# Fitting a nanobody to ribosomal protein uL22

The site on uL22, a protein of the large ribosomal subunit, here from Gammaproteobacteria, mixes charge with grease. Glutamates and an arginine share a helical face with leucine and phenylalanine, so a binder has to cover nonpolar surface without stranding the charges beside it. The binder is a nanobody of 113 residues. Every structure and outcome here is computed, and none of these nanobodies has been made or assayed.

Target: MQVAAKLRYARISAQKARLVADQIRGLPVERAKELLEFSPKKAAEIMVKVLDSAIANAEENEGADIDELKVSTVCVDEGPTQKRWRARAKGRGVRILKRSSHITLTVADR

Starting nanobody: DVQLQASGGGSVQAGGSLRLSCVASQNIEQFFSMGWYRQVPGSQRERVALIRGDRTKYAGSVEGRFTISRDNAKNSIYLQMNNLKPEDSAVYYCRAIDNNIYWGQGTQVTVSS

Computed backbone of the complex, before any changes:
Amino acid sequence: MQVAAKLRYARISAQKARLVADQIRGLPVERAKELLEFSPKKAAEIMVKVLDSAIANAEENEGADIDELKVSTVCVDEGPTQKRWRARAKGRGVRILKRSSHITLTVADR
Amino acid sequence: DVQLQASGGGSVQAGGSLRLSCVASQNIEQFFSMGWYRQVPGSQRERVALIRGDRTKYAGSVEGRFTISRDNAKNSIYLQMNNLKPEDSAVYYCRAIDNNIYWGQGTQVTVSS
Repeated sequence: MQVAAKLRYARISAQKARLVADQIRGLPVERAKELLEFSPKKAAEIMVKVLDSAIANAEENEGADIDELKVSTVCVDEGPTQKRWRARAKGRGVRILKRSSHITLTVADR
Repeated sequence: DVQLQASGGGSVQAGGSLRLSCVASQNIEQFFSMGWYRQVPGSQRERVALIRGDRTKYAGSVEGRFTISRDNAKNSIYLQMNNLKPEDSAVYYCRAIDNNIYWGQGTQVTVSS
């Protein structure tokens, strides 16, 4: 049994999200949750919400036993980047990039 | 095979204290984390406290009243429960995590008004 959750347009760069994805891939879901809860990273805060959704989907749709679930896959795709300009007191404006990503996380009991 | 043995439960009046103990069959330094959970009949099991290395986390309802601690030499964790309230009455379970999840048997805590 394998169940997914997806978060589109997460306000985090794909690079930062992939670092966290690598930390949790393959772990029991409860261990992954605790790892994310103790992490100060913004990407971990975002990732735990995706993980919770995947666990809930597995429980509700498939009746899965949480103690047997593991993080099977975590895929991070680069999303749109917004370009913004900010005025500076001593010079011309500065270009600010607001990156995003799409996160797909699956949990499985095998 | 990992075995966890929880003890220390009992009956106590509101405002009292109890200390729970959980002894593991192996070196507890090898676990990713350990913790205490509790369950009231008809409800889902809820996390009470976690310990991971030097870091601890508590449920909001018990923060300031409960303390989790670890004794590596005795392969044990403890839950010191002070200023107990009737809503703390539940079966308390010890849990450990490595590549698998291990649960101890429960120990009953009953707090009377």

Numbering is sequential along each chain and follows no antibody scheme. In the starting model, CDR1 meets the target's R31, E34 and L35, and CDR2 gathers around its F38. CDR3 lies over the target's E30 and R31, while framework residues reach its E37 and D67. Mutations are always in the binder, and each candidate is compared with the template, the best design so far.

## Q30->L and R52->D

This candidate scores above the starting design. Binder position 30, in CDR1, makes no stable target contact as either residue. In CDR2, D52 rests against the target's F38 as R52 did, while the binder's D98 loses its backbone hydrogen bond to target R31. A shorter side chain may fit better beside the ring, but neither mutation is isolated. Both enter the template.

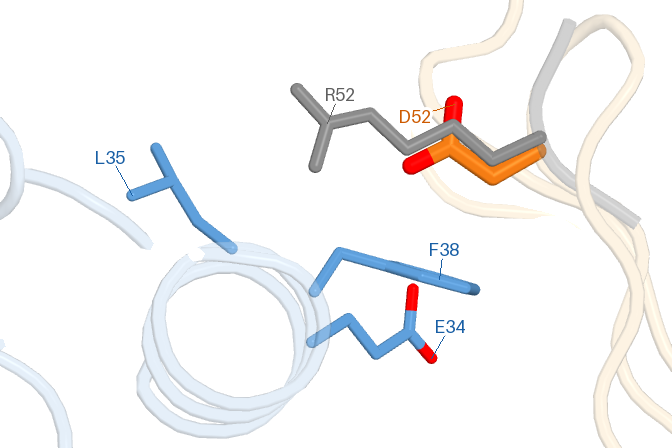
R52->D near the target's E34, L35 and F38, with the old side chain gray, the new one orange and target residues blue. Throughout, dashed lines are the polar contacts of just the one model drawn; the text goes by what most predictions agree on, which may be fewer bonds.

## R55->E and R95->L

The pair scores far below the template. R55 in CDR2 lies against the target's F38, and R95 in CDR3 forms salt bridges with its E30 and E34. The candidate has no reliable pose, so its contacts are unknown. Removing two positive charges and adding a negative one plausibly suits this acidic face poorly.

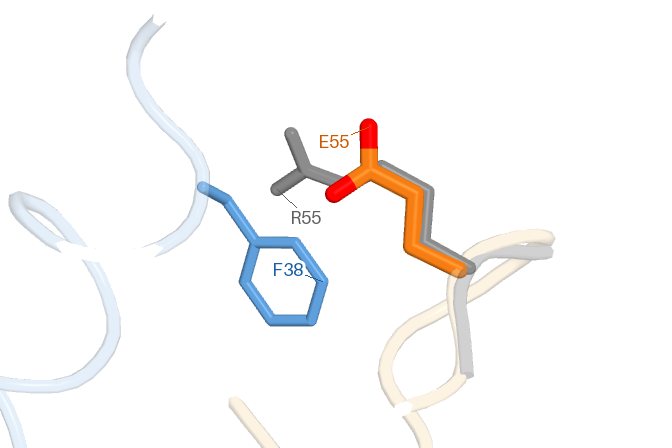
R55->E beside the target's F38, with the variant laid onto the template's pose.

## F32->Y and R95->Y

These two tyrosines score far below the template. F32 in CDR1 covers the target's R31 and L35, and tyrosine adds a hydroxyl there. At 95 it cannot replace the salt bridges to target E30 and E34. No dependable complex emerges, and losing R95, shared with the previous candidate, is a likely contributor.

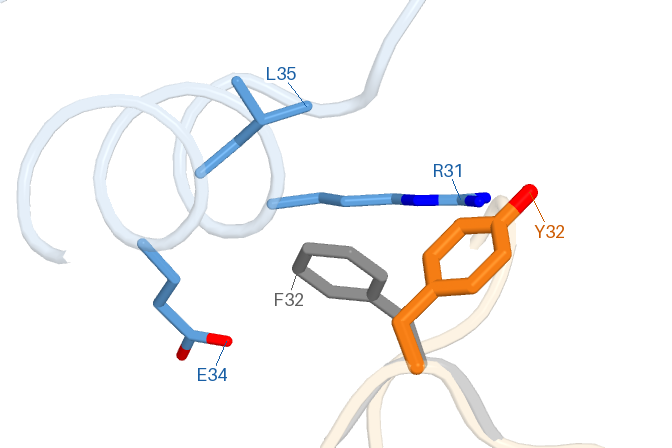
F32->Y overlaid on the template's pose, with target R31, E34 and L35.

## S33->H and D98->L

Again the candidate scores far below the template. S33 in CDR1 hydrogen-bonds to the target's E34, while D98 in CDR3 only grazes its P28 and R31. The new binding mode is uncertain. Histidine may be too large for the serine's place, though the change at 98 could also matter.

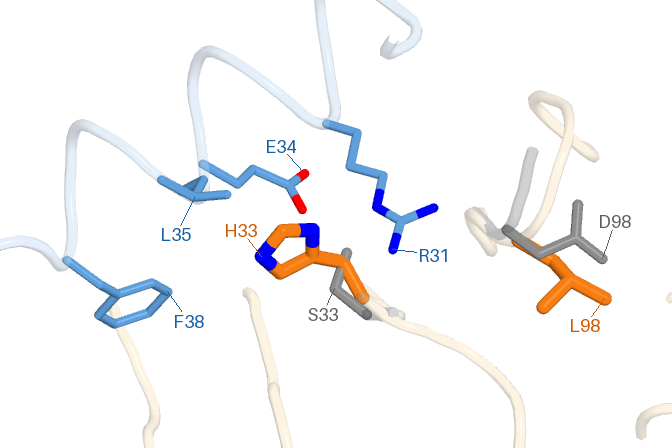
S33->H and D98->L on the template's pose, near target R31, E34, L35 and F38.

## R55->G and D98->Y

This combination scores far below the template. Glycine removes the side chain that lies on the target's F38, and tyrosine puts a large ring where aspartate brushes target P28 and R31. The model cannot place the nanobody with confidence, and either change could be responsible.

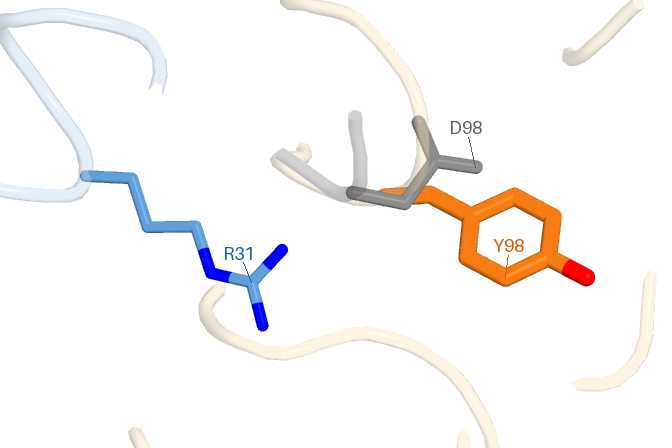
D98->Y beside target R31, superimposed on the template's pose.

## D52->S

Serine scores above the template. It contacts the target's F38 as aspartate did, and the binder's D98 regains its backbone hydrogen bond to target R31. This mutation stands alone, so the gain is its own. A neutral residue probably sits more comfortably than a carboxylate beside an aromatic ring on an acidic helix. S52 is carried forward.

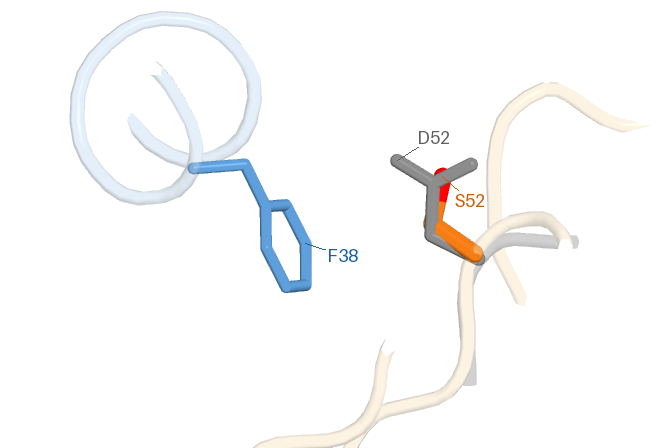
D52->S next to the target's F38.

## S33->G and I101->V

The candidate scores far below the template. Glycine lacks the hydroxyl that bonds to target E34, and valine shortens a CDR3 side chain that touches target P28, E30 and D67. No convincing pose results. The lost hydrogen bond is a reasonable suspect, but this pair cannot separate the two effects.

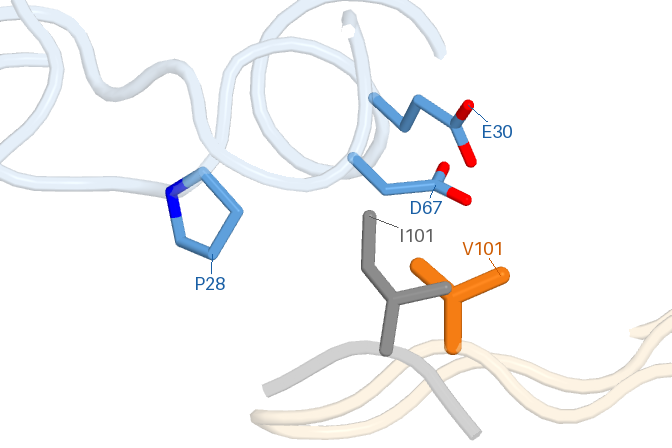
I101->V with the target's P28, E30 and D67.

## D98->N and N99->P

Together these score far below the template. Both original residues hydrogen-bond to the target's R31, D98 through its backbone. Asparagine removes a negative charge near that arginine, while proline restricts the backbone and has no amide hydrogen. CDR3 may change shape, although the pose is too uncertain to show it.

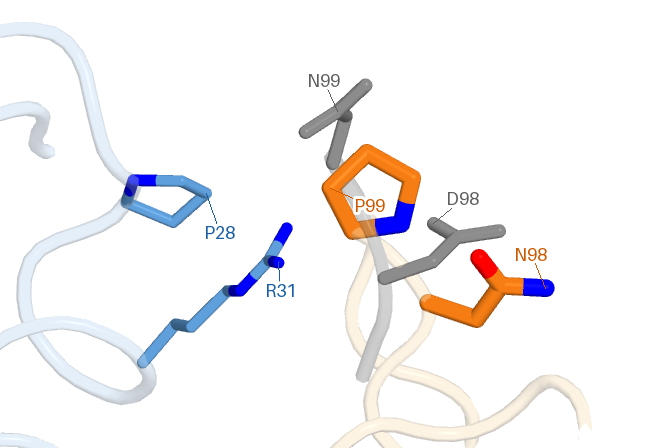
N99->P and D98->N near target P28 and R31.

## F32->L and T56->V

This pair scores far below the template. F32 spreads over the target's R31, E34 and L35, whereas T56 in CDR2 just skims its F38. The candidate finds no trustworthy placement. Leucine keeps the hydrophobicity but loses the broad, flat ring, which seems the likelier cost.

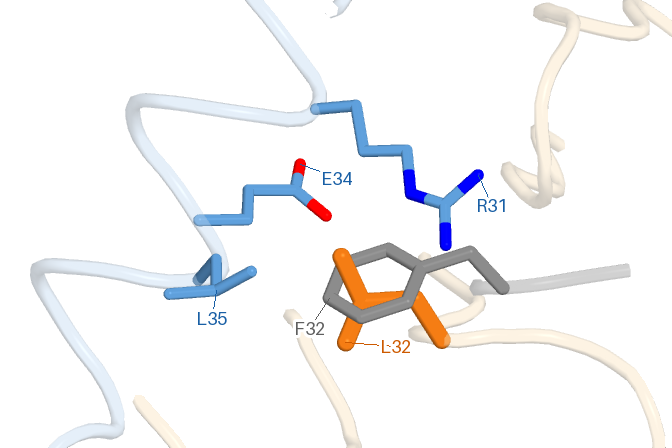
F32->L facing the target's R31, E34 and L35.

## S52->R and T56->I

The result scores far below the template. Arginine at 52 still lies on the target's F38, and I56 loses threonine's light touch on that ring. These small contact changes do not explain so large a drop. It agrees with a preference for a compact residue at 52, but isoleucine may contribute.

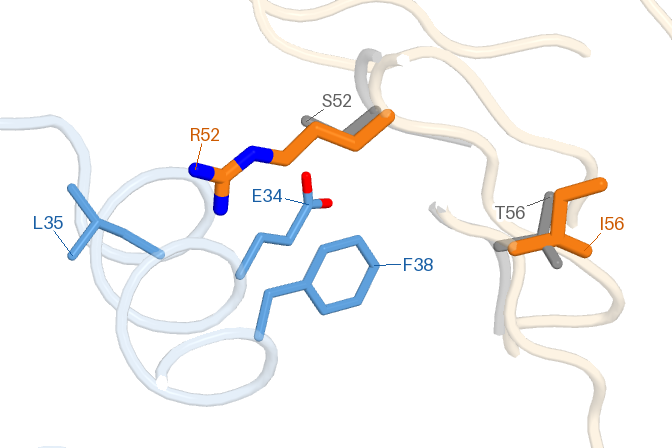
S52->R and T56->I near target E34, L35 and F38.

## N99->M and N100->Y

This CDR3 pair scores above the template. M99 gives up asparagine's hydrogen bond to target R31 and settles against L27 and P28 in a target loop. Y100, like N100, only brushes that proline. A flexible nonpolar chain suits this patch, so the contacts point toward methionine, though tyrosine's share is untested. The template takes both.

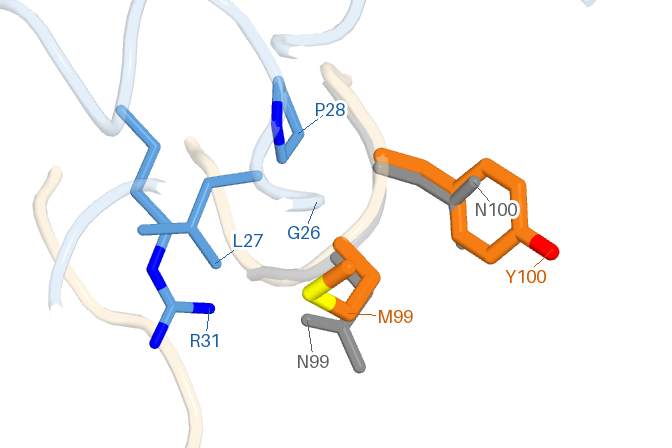
N99->M and N100->Y beside the target's G26, L27, P28 and R31.

## F32->N and M99->I

The candidate scores far below the template. Asparagine puts a small polar group where F32 covers target R31, E34 and L35. Isoleucine is shorter and more branched than the methionine that reaches target L27 and P28. With no reliable pose, weakened packing at either patch remains an inference.

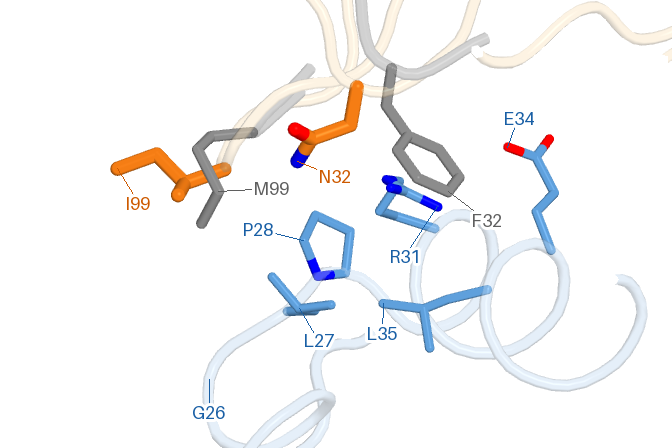
F32->N and M99->I with target G26, L27, P28, R31, E34 and L35.

## I97->R and I101->H

These mutations score far below the template. In CDR3, I97 nestles against target E30 and R31, and I101 against E30 and D67. The replacements leave the complex poorly defined. Despite the nearby acids, these positions may need compact hydrocarbon, and an arginine at 97 could also repel the target's R31.

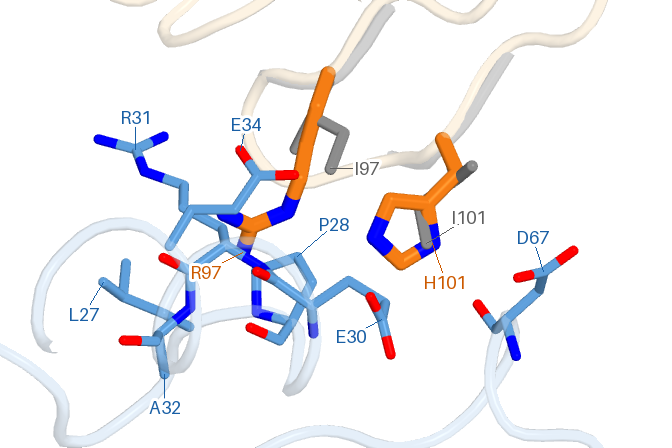
I97->R and I101->H laid onto the template's pose, around target P28, E30, R31, E34 and D67.

## T56->N and I97->L

Though chemically modest, the pair scores far below the template. N56 skims target F38 as threonine did. L97 keeps target E30 but trades R31 for E34. Elsewhere, binder K57 gains a hydrogen bond to the backbone of target E37, and R95 a salt bridge to E30. However, the binder's D98 loses its bond to R31, M99 leaves L27, and I101 leaves D67. Leucine's different branching may shift CDR3 at a cost the new polar contacts cannot repay.

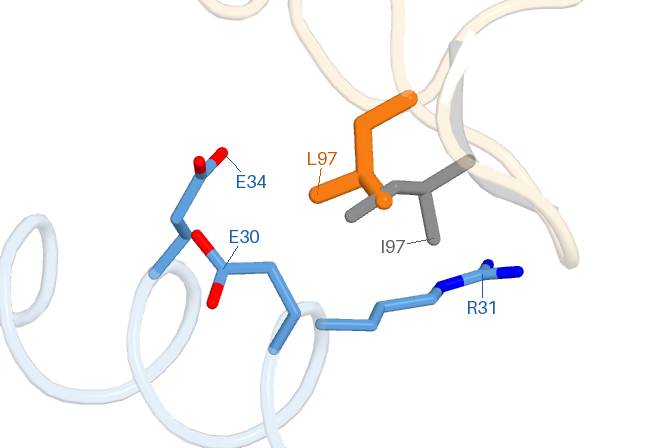
I97->L among the target's E30, R31 and E34.

## K57->S and I101->L

This candidate scores about level with the template. In CDR2, S57 keeps lysine's contact with target F38 but no longer reaches E37, while L101 touches target E30 and D67 as isoleucine did. The binder's M99 gains a backbone hydrogen bond to target K70, and F32 loses contact with E34. The changes may be mild or may cancel, and neither is kept.

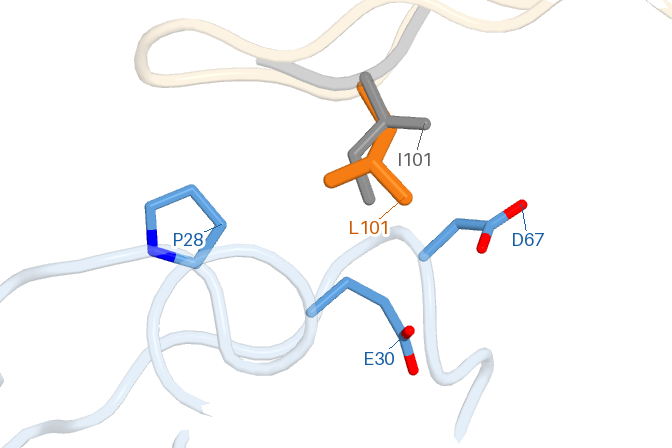
I101->L near target P28, E30 and D67.

## M99->R and Y100->S

The pair scores far below the template. Where methionine lies on target L27 and P28, arginine only grazes P28 and R31, and S100 has no lasting target contact. Binder R95 gains a salt bridge to target E30, apparently too little to compensate. Lost nonpolar packing and a positive charge near the target's R31 are plausible causes.

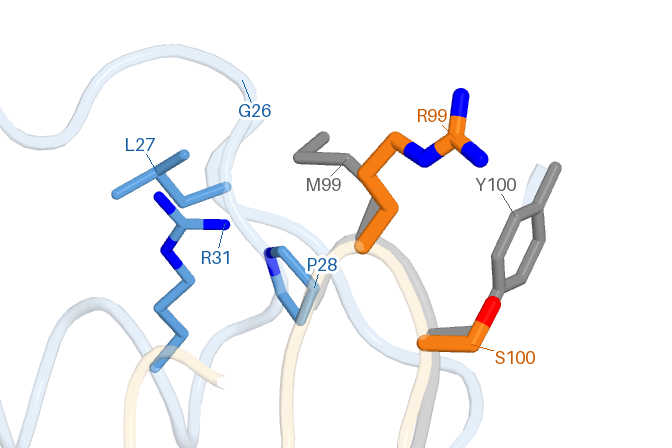
M99->R and Y100->S by the target's G26, L27, P28 and R31.

## S52->V and I101->V

The two valines score above the template. V52 stays on target F38, offering the ring a small nonpolar surface in place of a hydroxyl. V101 keeps target D67 and releases E30. Binder K57 gains a salt bridge to target E37, and M99 a backbone hydrogen bond to K70. Credit cannot be divided, but V101 is tolerated here, which casts more suspicion on S33->G in the earlier pairing. Both valines join the template.

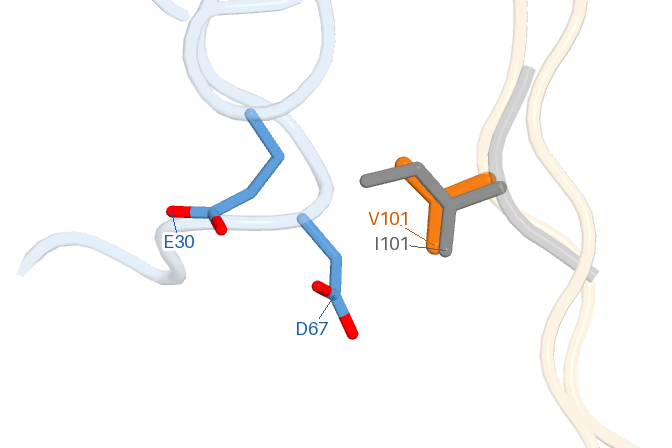
I101->V beside the target's E30 and D67.

## L50->E and D98->Y

This candidate scores far below the template. L50 in CDR2 lies against target E34 and F38, and D98 bonds through its backbone to target R31. No secure pose is found. Glutamate at 50 would press like charges together, but the other candidate carrying Y98 also dropped, so either may be responsible.

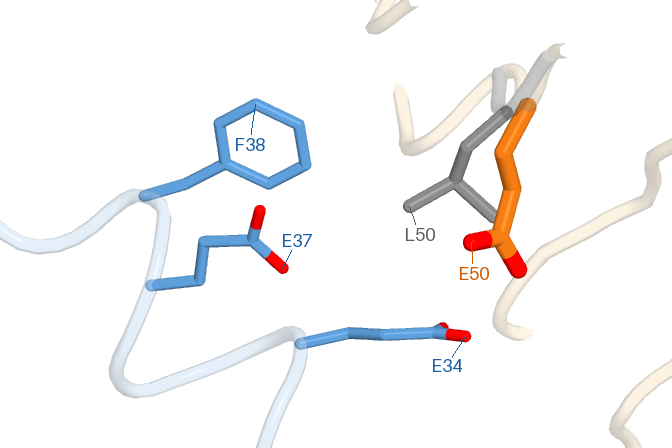
L50->E overlaid on the template's pose, with target E34, E37 and F38.

## S33->Y and R55->W

The aromatic pair scores far below the template. S33 bonds to target E34, and R55 both lies on target F38 and hydrogen-bonds to its backbone. The candidate's placement is unresolved. Tyrosine probably crowds the serine's space, and tryptophan, though able to pack on a ring, lacks arginine's charge and flexible reach.

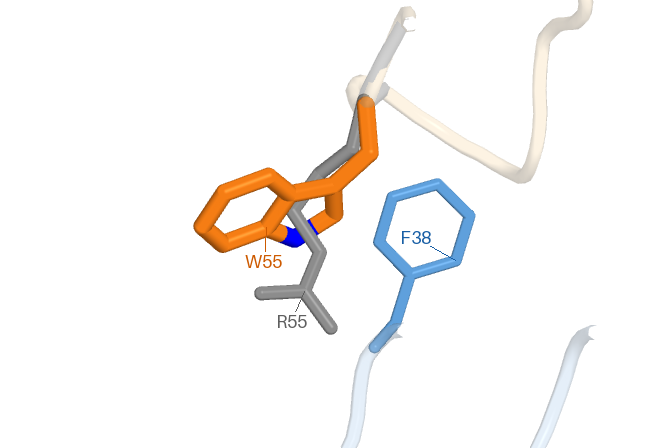
R55->W beside target F38, superimposed on the template's pose.

## The resulting design

The best design carries Q30->L, R52->V, N99->M, N100->Y and I101->V. It scores far above the start, and its predicted interface is confident.

Final nanobody: DVQLQASGGGSVQAGGSLRLSCVASQNIELFFSMGWYRQVPGSQRERVALIVGDRTKYAGSVEGRFTISRDNAKNSIYLQMNNLKPEDSAVYYCRAIDMYVYWGQGTQVTVSS

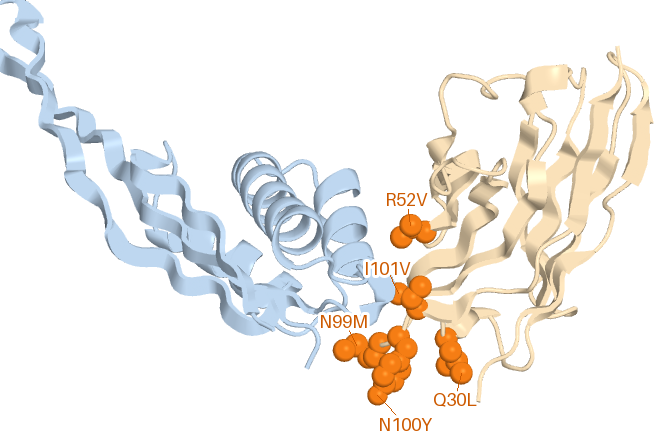
The whole final complex, with the target pale blue, the binder pale orange and side chains that differ from the start as orange spheres.

## What this target asks of a binder

The predictions favor nonpolar cover on the target's hydrophobic patches. On the binder, that means the F32 ring over R31 and L35, I97 against E30 and R31, and a flexible M99 on L27 and P28. Around the target's F38 they favor L50 and a small, uncharged residue at 52, serine or valine. Binder position 101, beside target D67, accepts isoleucine, leucine or valine in suitable company.

They also favor keeping the polar partners. The binder's S33 and R95 meet target E34, R47 and K57 meet E37, and W103 bonds to D67, although K57 looks replaceable and R47 and W103 were never varied. Binder R55 holds target F38 through both packing and a hydrogen bond, and the backbones of D98 and M99 bond to target R31 and K70.

The predictions argue against replacing the binder's F32, S33, R55, R95, I97 or D98, and against an acid at 50, charge at 52, or proline or arginine at 99. These warnings mostly rest on paired mutations, so they are less certain for any single position. An added salt bridge is not enough when the modelled packing around it comes apart.